The target is the cation efflux protein cytoplasmic domain-containing protein from Leptospira.

Target sequence: MGFDFSDEYKEIVQNILSDRFSQVSKVYDLKARSKGERKFLEFRLEFKKDVQPLDYPKILGSLLDDLKQEFPYTEIIIYPNQG

Starting nanobody, numbered sequentially along the chain: QVQLVESGGGLVQPGGSLRLSCAASGFTLFDDESLYVGWFRQAPGQGLEAVAAIAGIGDNTYYADSVKGRFTISRDNSKNTLYLQMNSLRAEDTAVYYCAAWNHVVVSANGDFLYWGQGTLVTVSS

The two are predicted to dock like this:
Amino acid sequence: MGFDFSDEYKEIVQNILSDRFSQVSKVYDLKARSKGERKFLEFRLEFKKDVQPLDYPKILGSLLDDLKQEFPYTEIIIYPNQG
Amino acid sequence: QVQLVESGGGLVQPGGSLRLSCAASGFTLFDDESLYVGWFRQAPGQGLEAVAAIAGIGDNTYYADSVKGRFTISRDNSKNTLYLQMNSLRAEDTAVYYCAAWNHVVVSANGDFLYWGQGTLVTVSS
Repeated sequence: MGFDFSDEYKEIVQNILSDRFSQVSKVYDLKARSKGERKFLEFRLEFKKDVQPLDYPKILGSLLDDLKQEFPYTEIIIYPNQG
Repeated sequence: QVQLVESGGGLVQPGGSLRLSCAASGFTLFDDESLYVGWFRQAPGQGLEAVAAIAGIGDNTYYADSVKGRFTISRDNSKNTLYLQMNSLRAEDTAVYYCAAWNHVVVSANGDFLYWGQGTLVTVSS
């Protein structure tokens, strides 16, 4: 049986984004759950309009590094959109 | 297996030109709307800098301000190859140049959203 902790994880992700990722305008459709020892986090992400595709690797790479440290043992999937 | 291989680096005098190539194998760079392909560089003792990018489909291109008007990114779909034409080279363009491909639709923490080549050295010096 899975446990849904999407509201708690959304607050943590939003704090990370507001603290270090000003290039992101919002996060939505966040889902976080567990099944046994496996944890899952996925969400949609919208960049601010002035962010260009050539900026994506550094922003998303740094974000993934922070999320892995905050949510160990968690499969993380992000669906980015341009604003 | 996915591989990006850069070539065309070398020694050139200020004001000179070079053309870099990046040949891809194991996947198609320019038949996938989820991909962007581009060039990054790292000068000695510096962080990685984005240089230029082109969409996997279509002709949308993007350039760092430091290279606009001097560098041109392009591609040859039939050869699965990305190019960077570098004109009016300056000493500050000296760096290892890396080809990269990344997925902008789905990004996974354990995933293969970002692929790198091994790099090619460009030295601009008299």

All structures and binding outcomes here are predictions, with no affinity measurements behind them.

## Candidate 1

Ala53Tyr + Tyr62Phe + Trp102Phe scores far below the starting nanobody, which remains the working design. Originally, the binder's Ala53 and Tyr62 in CDR2 together cover target Gln52, Pro53 and Leu54, while Trp102 in CDR3 hydrogen-bonds to the backbone of that proline. The variant cannot be placed reliably on the target. Phenylalanine cannot donate that bond, and Tyr53 may crowd the patch, but these effects cannot be separated.

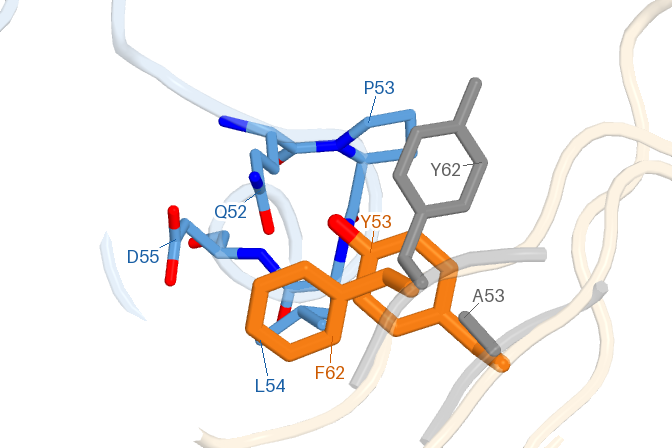
Tyr62Phe and Ala53Tyr overlaid on the earlier pose, with old side chains gray, new ones orange and target Gln52, Pro53 and Leu54 blue. These views use one predicted model apiece and draw its polar contacts as dashes; the text goes by what most predictions agree on, which may be fewer bonds.

## Candidate 2

With His104Leu + Val107Asn + Ser108Ala, all in CDR3, predicted affinity falls steeply. In the working design, His104 rests on target Tyr56, and Val107 pairs its backbone with target Ile78 while touching Leu60, Leu64 and Pro80. No dependable pose emerges after the edits. A polar asparagine in those greasy surroundings is one plausible cause.

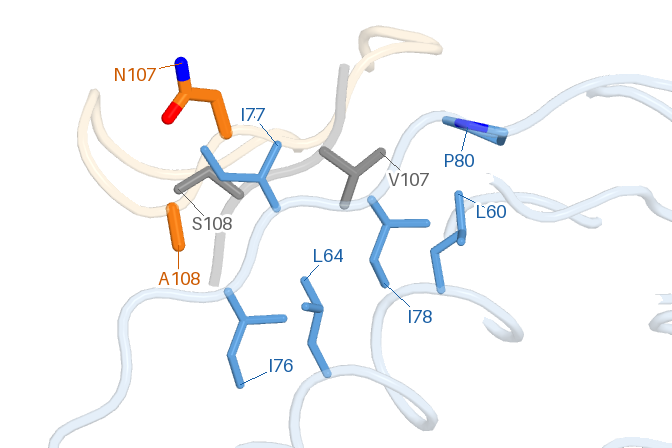
Val107Asn and Ser108Ala superimposed on the earlier pose, near target Leu60, Leu64, Ile78 and Pro80.

## Candidate 3

Trp102Val + Ser108Trp + Phe113Tyr is computed to be strongly unfavorable. The edits remove the ring lying against target Leu54 and Pro57, add bulk where serine only grazed the target, and put a hydroxyl on the ring facing target Leu60 and Leu64. Any of these could hurt, and the modelled pose is too uncertain to decide.

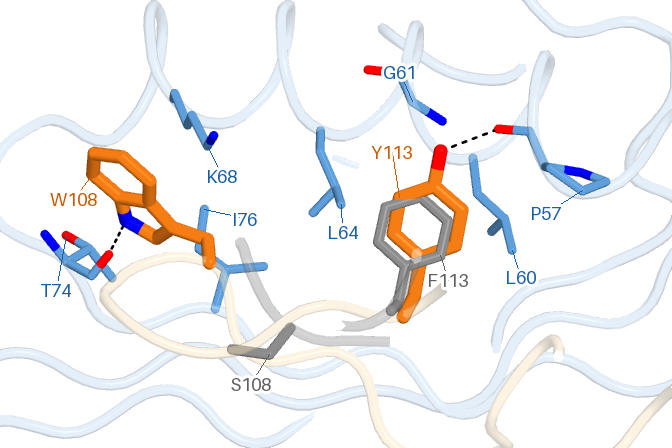
Phe113Tyr and Ser108Trp, with target Pro57, Leu60, Leu64 and Ile76.

## Candidate 4

Ala109Ser comes out ahead in the prediction and becomes the working design. In CDR3, alanine already pairs backbone to backbone with target Ile76, in a strand. Serine keeps this bond and adds another from its hydroxyl to the same residue's backbone, and binder Asn110 gains a hydrogen bond to target Glu75. Position 109 loses its contacts with target Lys68 in this model, and binder Val107 leaves target Leu64, but the firmer attachment along the strand apparently outweighs both losses.

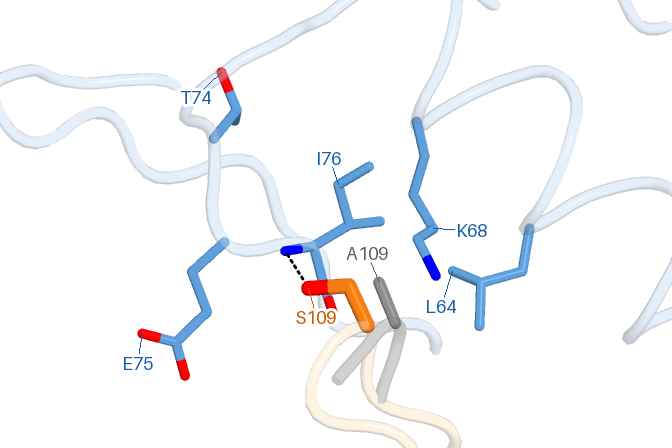
Ala109Ser beside target Lys68, Glu75 and Ile76.

## Candidate 5

The predicted effect of Tyr36Trp + Ala53Leu + Leu114Gly is strongly negative. Trp36 in CDR1 keeps target Pro53 and adds Tyr56, and binder Leu53 still meets target Leu54. Glycine, however, has no side chain to replace leucine's against target Pro57. The binder's framework Phe40 also loses that proline, and its Tyr62 loses target Gln52. Uncovering Pro57 is a likely cost, though the larger side chains may contribute.

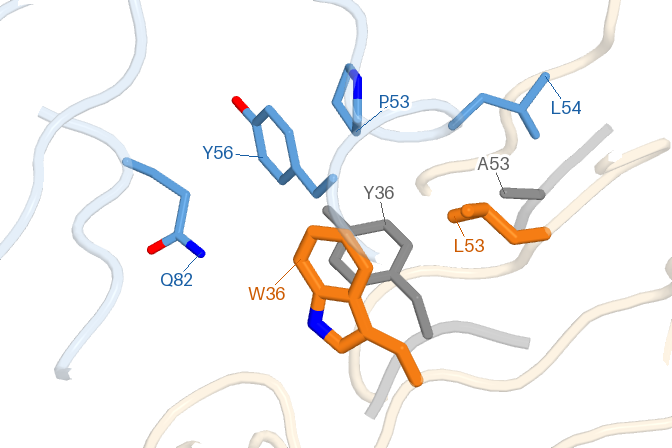
Tyr36Trp and Ala53Leu, with target Pro53, Leu54 and Tyr56.

## Candidate 6

For Trp102Tyr + Ser108Thr + Leu114Ile, predicted affinity rises, and all three edits join Ser109 in the working design. In the preceding working design, Trp102 touches only target Pro57. Tyr102 lies against both target Pro53 and Pro57 and restores the hydrogen bond to the Pro53 backbone. Thr108, whose branched side chain suits an extended backbone, reaches target Ile77, where serine made only glancing contacts nearby. Ile114 stays on Pro57. The gain belongs to the edits as a set.

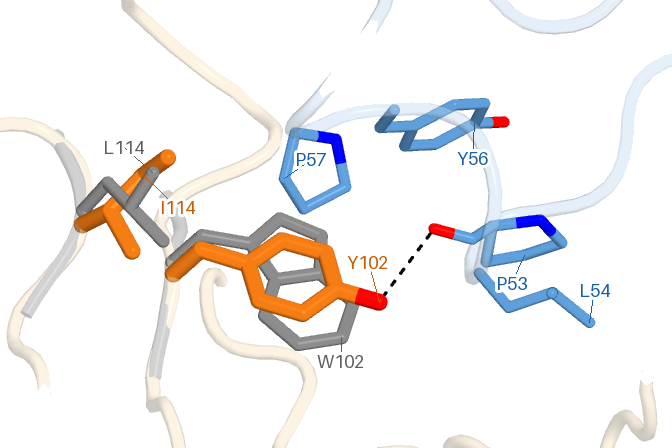
Trp102Tyr and Leu114Ile around target Pro53, Leu54 and Pro57.

## Candidate 7

Ser109Pro scores far below the working design. Serine holds the backbone of target Ile76 through both its main chain and its hydroxyl. Proline has neither an amide hydrogen nor a hydroxyl, and it restricts the loop's shape. It probably disrupts the strand pairing, although there is no trustworthy pose to inspect.

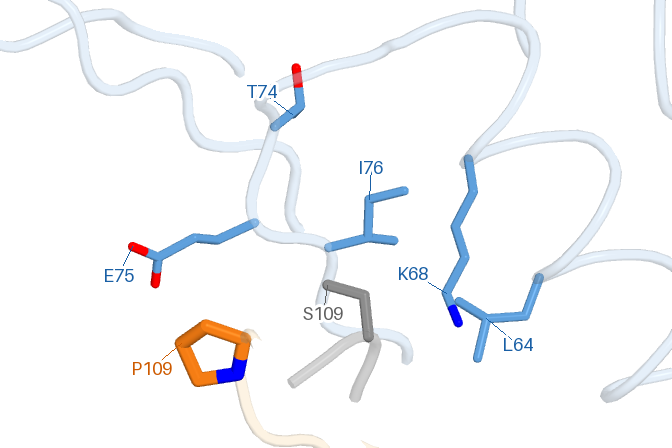
Ser109Pro laid over the earlier pose, beside target Lys68, Glu75 and Ile76.

## Candidate 8

Thr108Arg leaves predicted affinity essentially unchanged, so threonine stays. Arginine leans on target Ile77 as threonine does, presumably through its aliphatic stem, and no salt bridge appears with nearby target Glu75. The position seems able to accommodate a long, charged side chain without profiting from it.

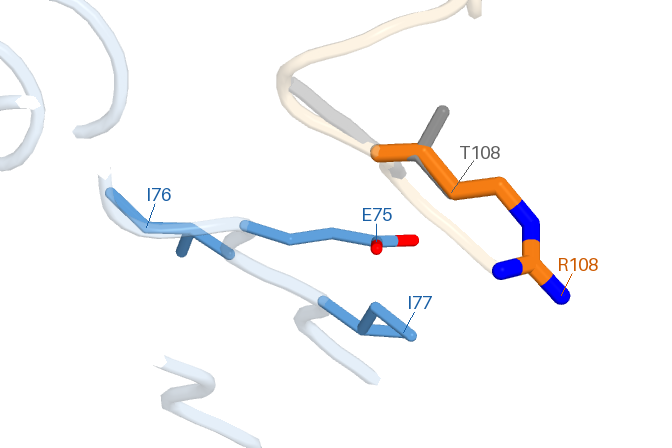
Thr108Arg alongside target Glu75, Ile76 and Ile77.

## Candidate 9

Val107Met comes out behind in the prediction. In the working design, valine's only steady contact is its backbone bond with target Ile78. Methionine preserves it and reaches target Leu60 and Pro80. Meanwhile, binder Asn110 loses target Glu75, and binder Phe113 shifts from Leu60 and Gly61 to Leu64 on the target helix. The longer side chain may make its contacts at its neighbors' expense.

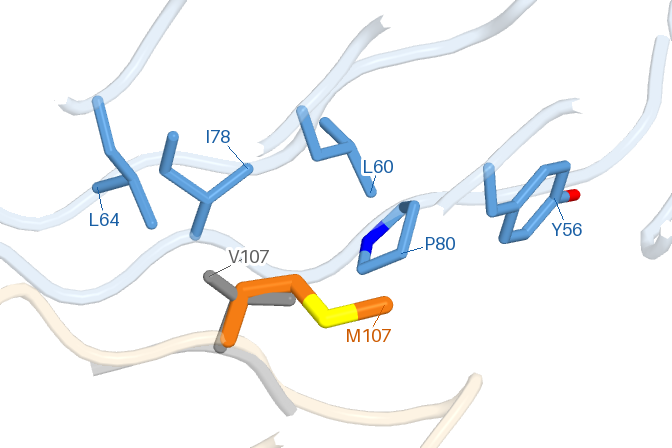
Val107Met among target Leu60, Leu64, Ile78 and Pro80.

## Candidate 10

The reversion Ser109Ala is computed to be unfavorable. Alanine recovers its backbone bond to target Lys68, and binder Val107 and Phe113 pick up hydrophobic contacts. Gone are the hydroxyl bond to target Ile76 and the bond from binder Asn110 to target Glu75. This mirrors candidate 4 and supports the value of serine in a second background.

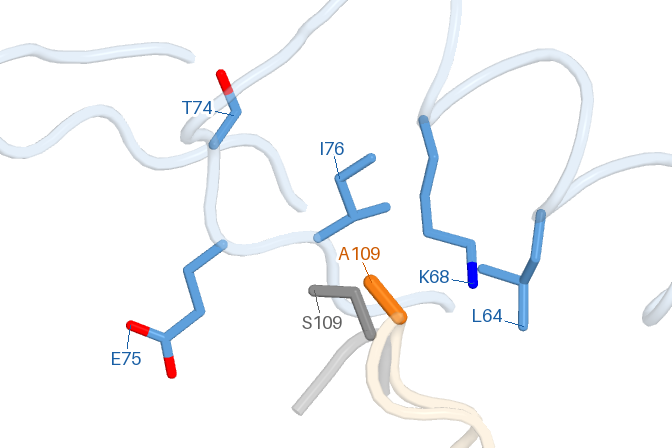
Ser109Ala next to target Lys68, Glu75 and Ile76.

## Candidate 11

With Ile114Tyr, predicted affinity falls sharply. Tyrosine keeps isoleucine's contact with target Pro57 and even hydrogen-bonds to its backbone. But binder His104 comes off target Tyr56, and binder Phe113 trades target Leu60 and Gly61 for Leu64. The large ring seems to disturb how CDR3 sits on the helix, at a cost the new bond does not repay.

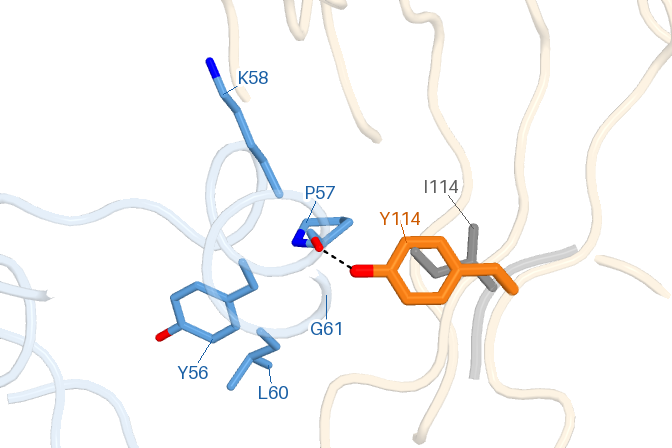
Ile114Tyr with target Tyr56, Pro57, Leu60 and Gly61.

## Candidate 12

Tyr36Arg + Tyr62Ile + Val107Ile comes out far behind in the prediction. Arg36 gives up target Pro53 and finds no stable partner, while Ile62 no longer reaches target Gln52. The binder's Tyr102 also loses its hydrogen bond, and its Ala53 and His104 lose their packing. Ile107 adds target Leu60 and Pro80, and new contacts appear elsewhere, but the damage around target Pro53 probably dominates.

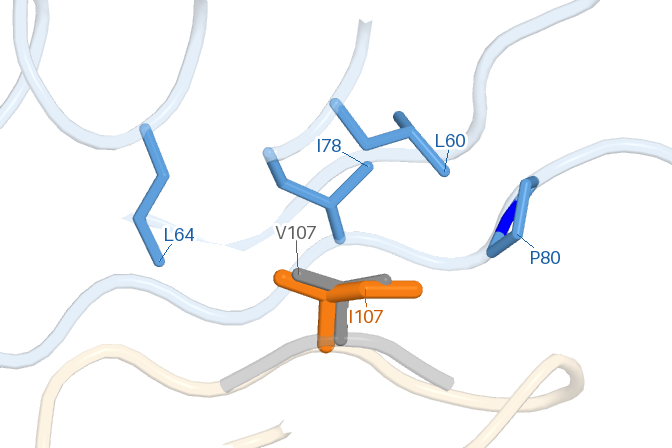
Val107Ile near target Leu60, Leu64, Ile78 and Pro80.

## Candidate 13

Tyr36Val alone has a large negative predicted effect. Tyrosine lies against target Pro53, whereas the shorter valine makes no lasting contact, and nothing else is lost. Aromatic faces pack well on proline rings, which suggests that this modest-looking contact is an important anchor.

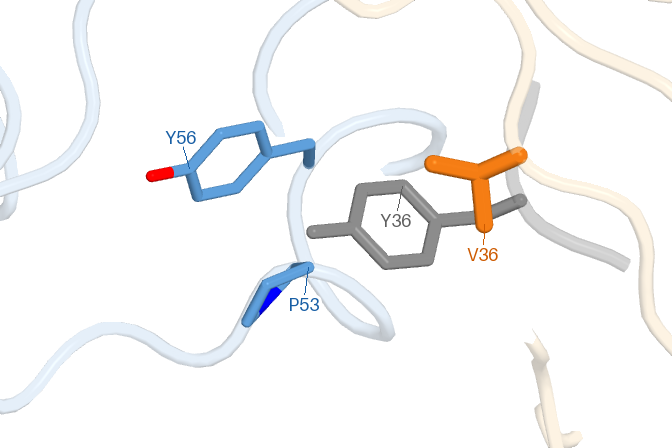
Tyr36Val opposite target Pro53 and Tyr56.

## Candidate 14

Tyr62Glu + Tyr102Phe + Ile114Leu scores below the working design. Glu62 retains tyrosine's contacts and adds a hydrogen bond to the backbone of target Leu54, and Leu114 stays on target Pro57. Phe102 still touches target Pro53 and Pro57 but, lacking the hydroxyl, drops the bond to Pro53. That loss may matter, but binder Asn110 and Phe113 lose contacts too, and no single edit can be blamed.

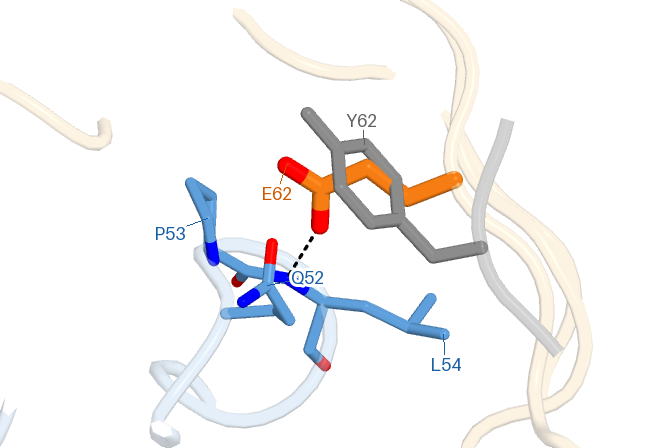
Tyr62Glu beside target Gln52, Pro53 and Leu54.

## Candidate 15

Tyr102Ile is computed to be highly unfavorable. Isoleucine still reaches target Pro57 but loses both the packing and the hydrogen bond at Pro53. Binder Asn110 and Phe113 lose contacts as well, though Val107 gains some. Spanning the two prolines appears to need the length of a ring with a polar tip.

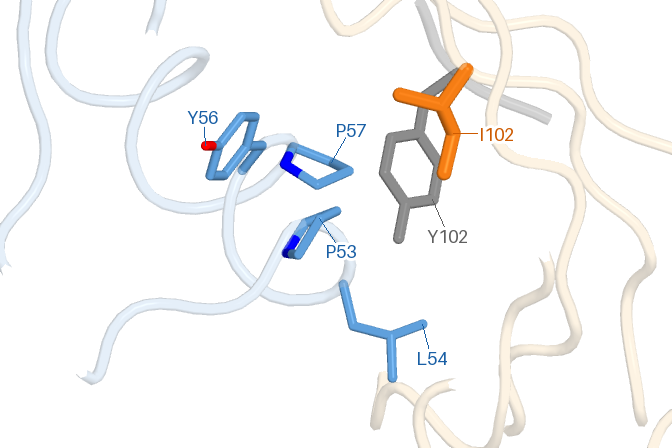
Tyr102Ile with target Pro53, Leu54 and Pro57.

## Candidate 16

Predicted affinity falls with Val107Leu. Leucine keeps the backbone bond to target Ile78 and adds packing against Leu60 and Pro80, with nothing lost elsewhere, so the contacts do not explain the result. As with methionine, a larger side chain here touches more of the target yet fares worse.

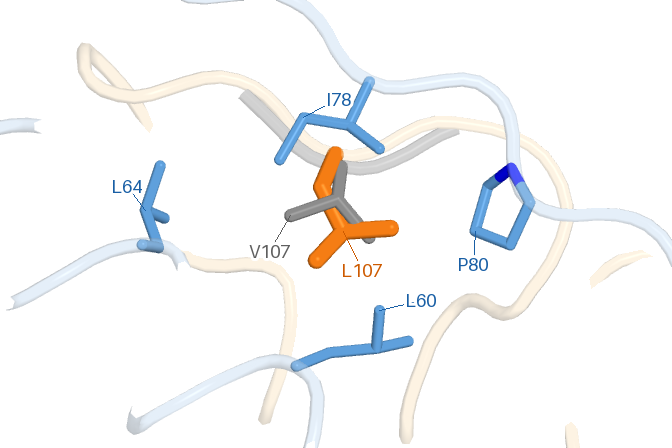
Val107Leu amid target Leu60, Leu64, Ile78 and Pro80.

## Candidate 17

Ala53Leu + Val107Trp + Thr108Leu scores far below the working design. Leu53 adds target Pro53 to its contact with Leu54, Leu108 stays on target Ile77, and Trp107 spreads across the target helix and Pro80. At the same time, binder His104, Asn110 and Phe113 lose target Tyr56, Glu75 and Leu60, respectively. Crowding by tryptophan would fit the other enlargements at 107, although the accompanying edits may share responsibility.

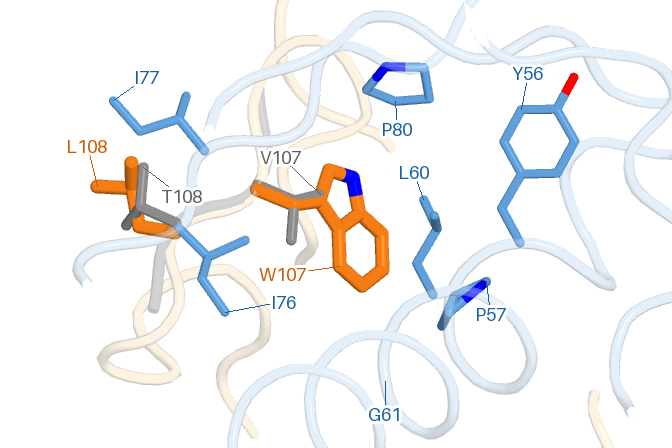
Val107Trp and Thr108Leu, with target Tyr56, Leu60, Ile77 and Pro80.

## The resulting design

The best design is candidate 6, which carries Trp102Tyr + Ser108Thr + Ala109Ser + Leu114Ile. It comes out far ahead of the starting nanobody in the prediction, and its interface is modelled with confidence.

Final sequence: QVQLVESGGGLVQPGGSLRLSCAASGFTLFDDESLYVGWFRQAPGQGLEAVAAIAGIGDNTYYADSVKGRFTISRDNSKNTLYLQMNSLRAEDTAVYYCAAYNHVVVTSNGDFIYWGQGTLVTVSS

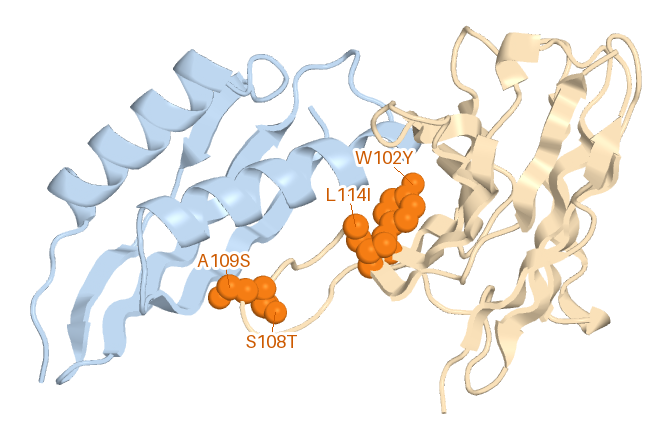
The whole final complex, with the target pale blue, the binder pale orange and side chains that differ from the start as orange spheres.

## What the target wants

Around target Pro53, Leu54 and Pro57, the predictions favor a largely aromatic cover. Binder Tyr36 and Tyr102 are the clearest anchors, with Tyr102 also bonding to the target backbone. Binder Phe40, Ala50, Ala53, Tyr62 and Ile114 complete the patch, and position 114 does much better with isoleucine than with tyrosine.

Along the target strand from Glu75 to Pro80, they favor backbone pairing by CDR3, with a compact valine at binder position 107 and a small hydroxyl donor at 109, accompanied by the bond from Asn110 to target Glu75. Position 108 accepts threonine or arginine. Binder Val106 rests on target Tyr79, while binder His104 and Phe113 lie on the adjoining helix.

The predictions argue against swapping the rings at 36 or 102 for aliphatic side chains, putting proline at 109, or adding bulk at 107 or 114. Extra contacts alone are a poor guide to predicted affinity here, especially when neighboring residues lose theirs.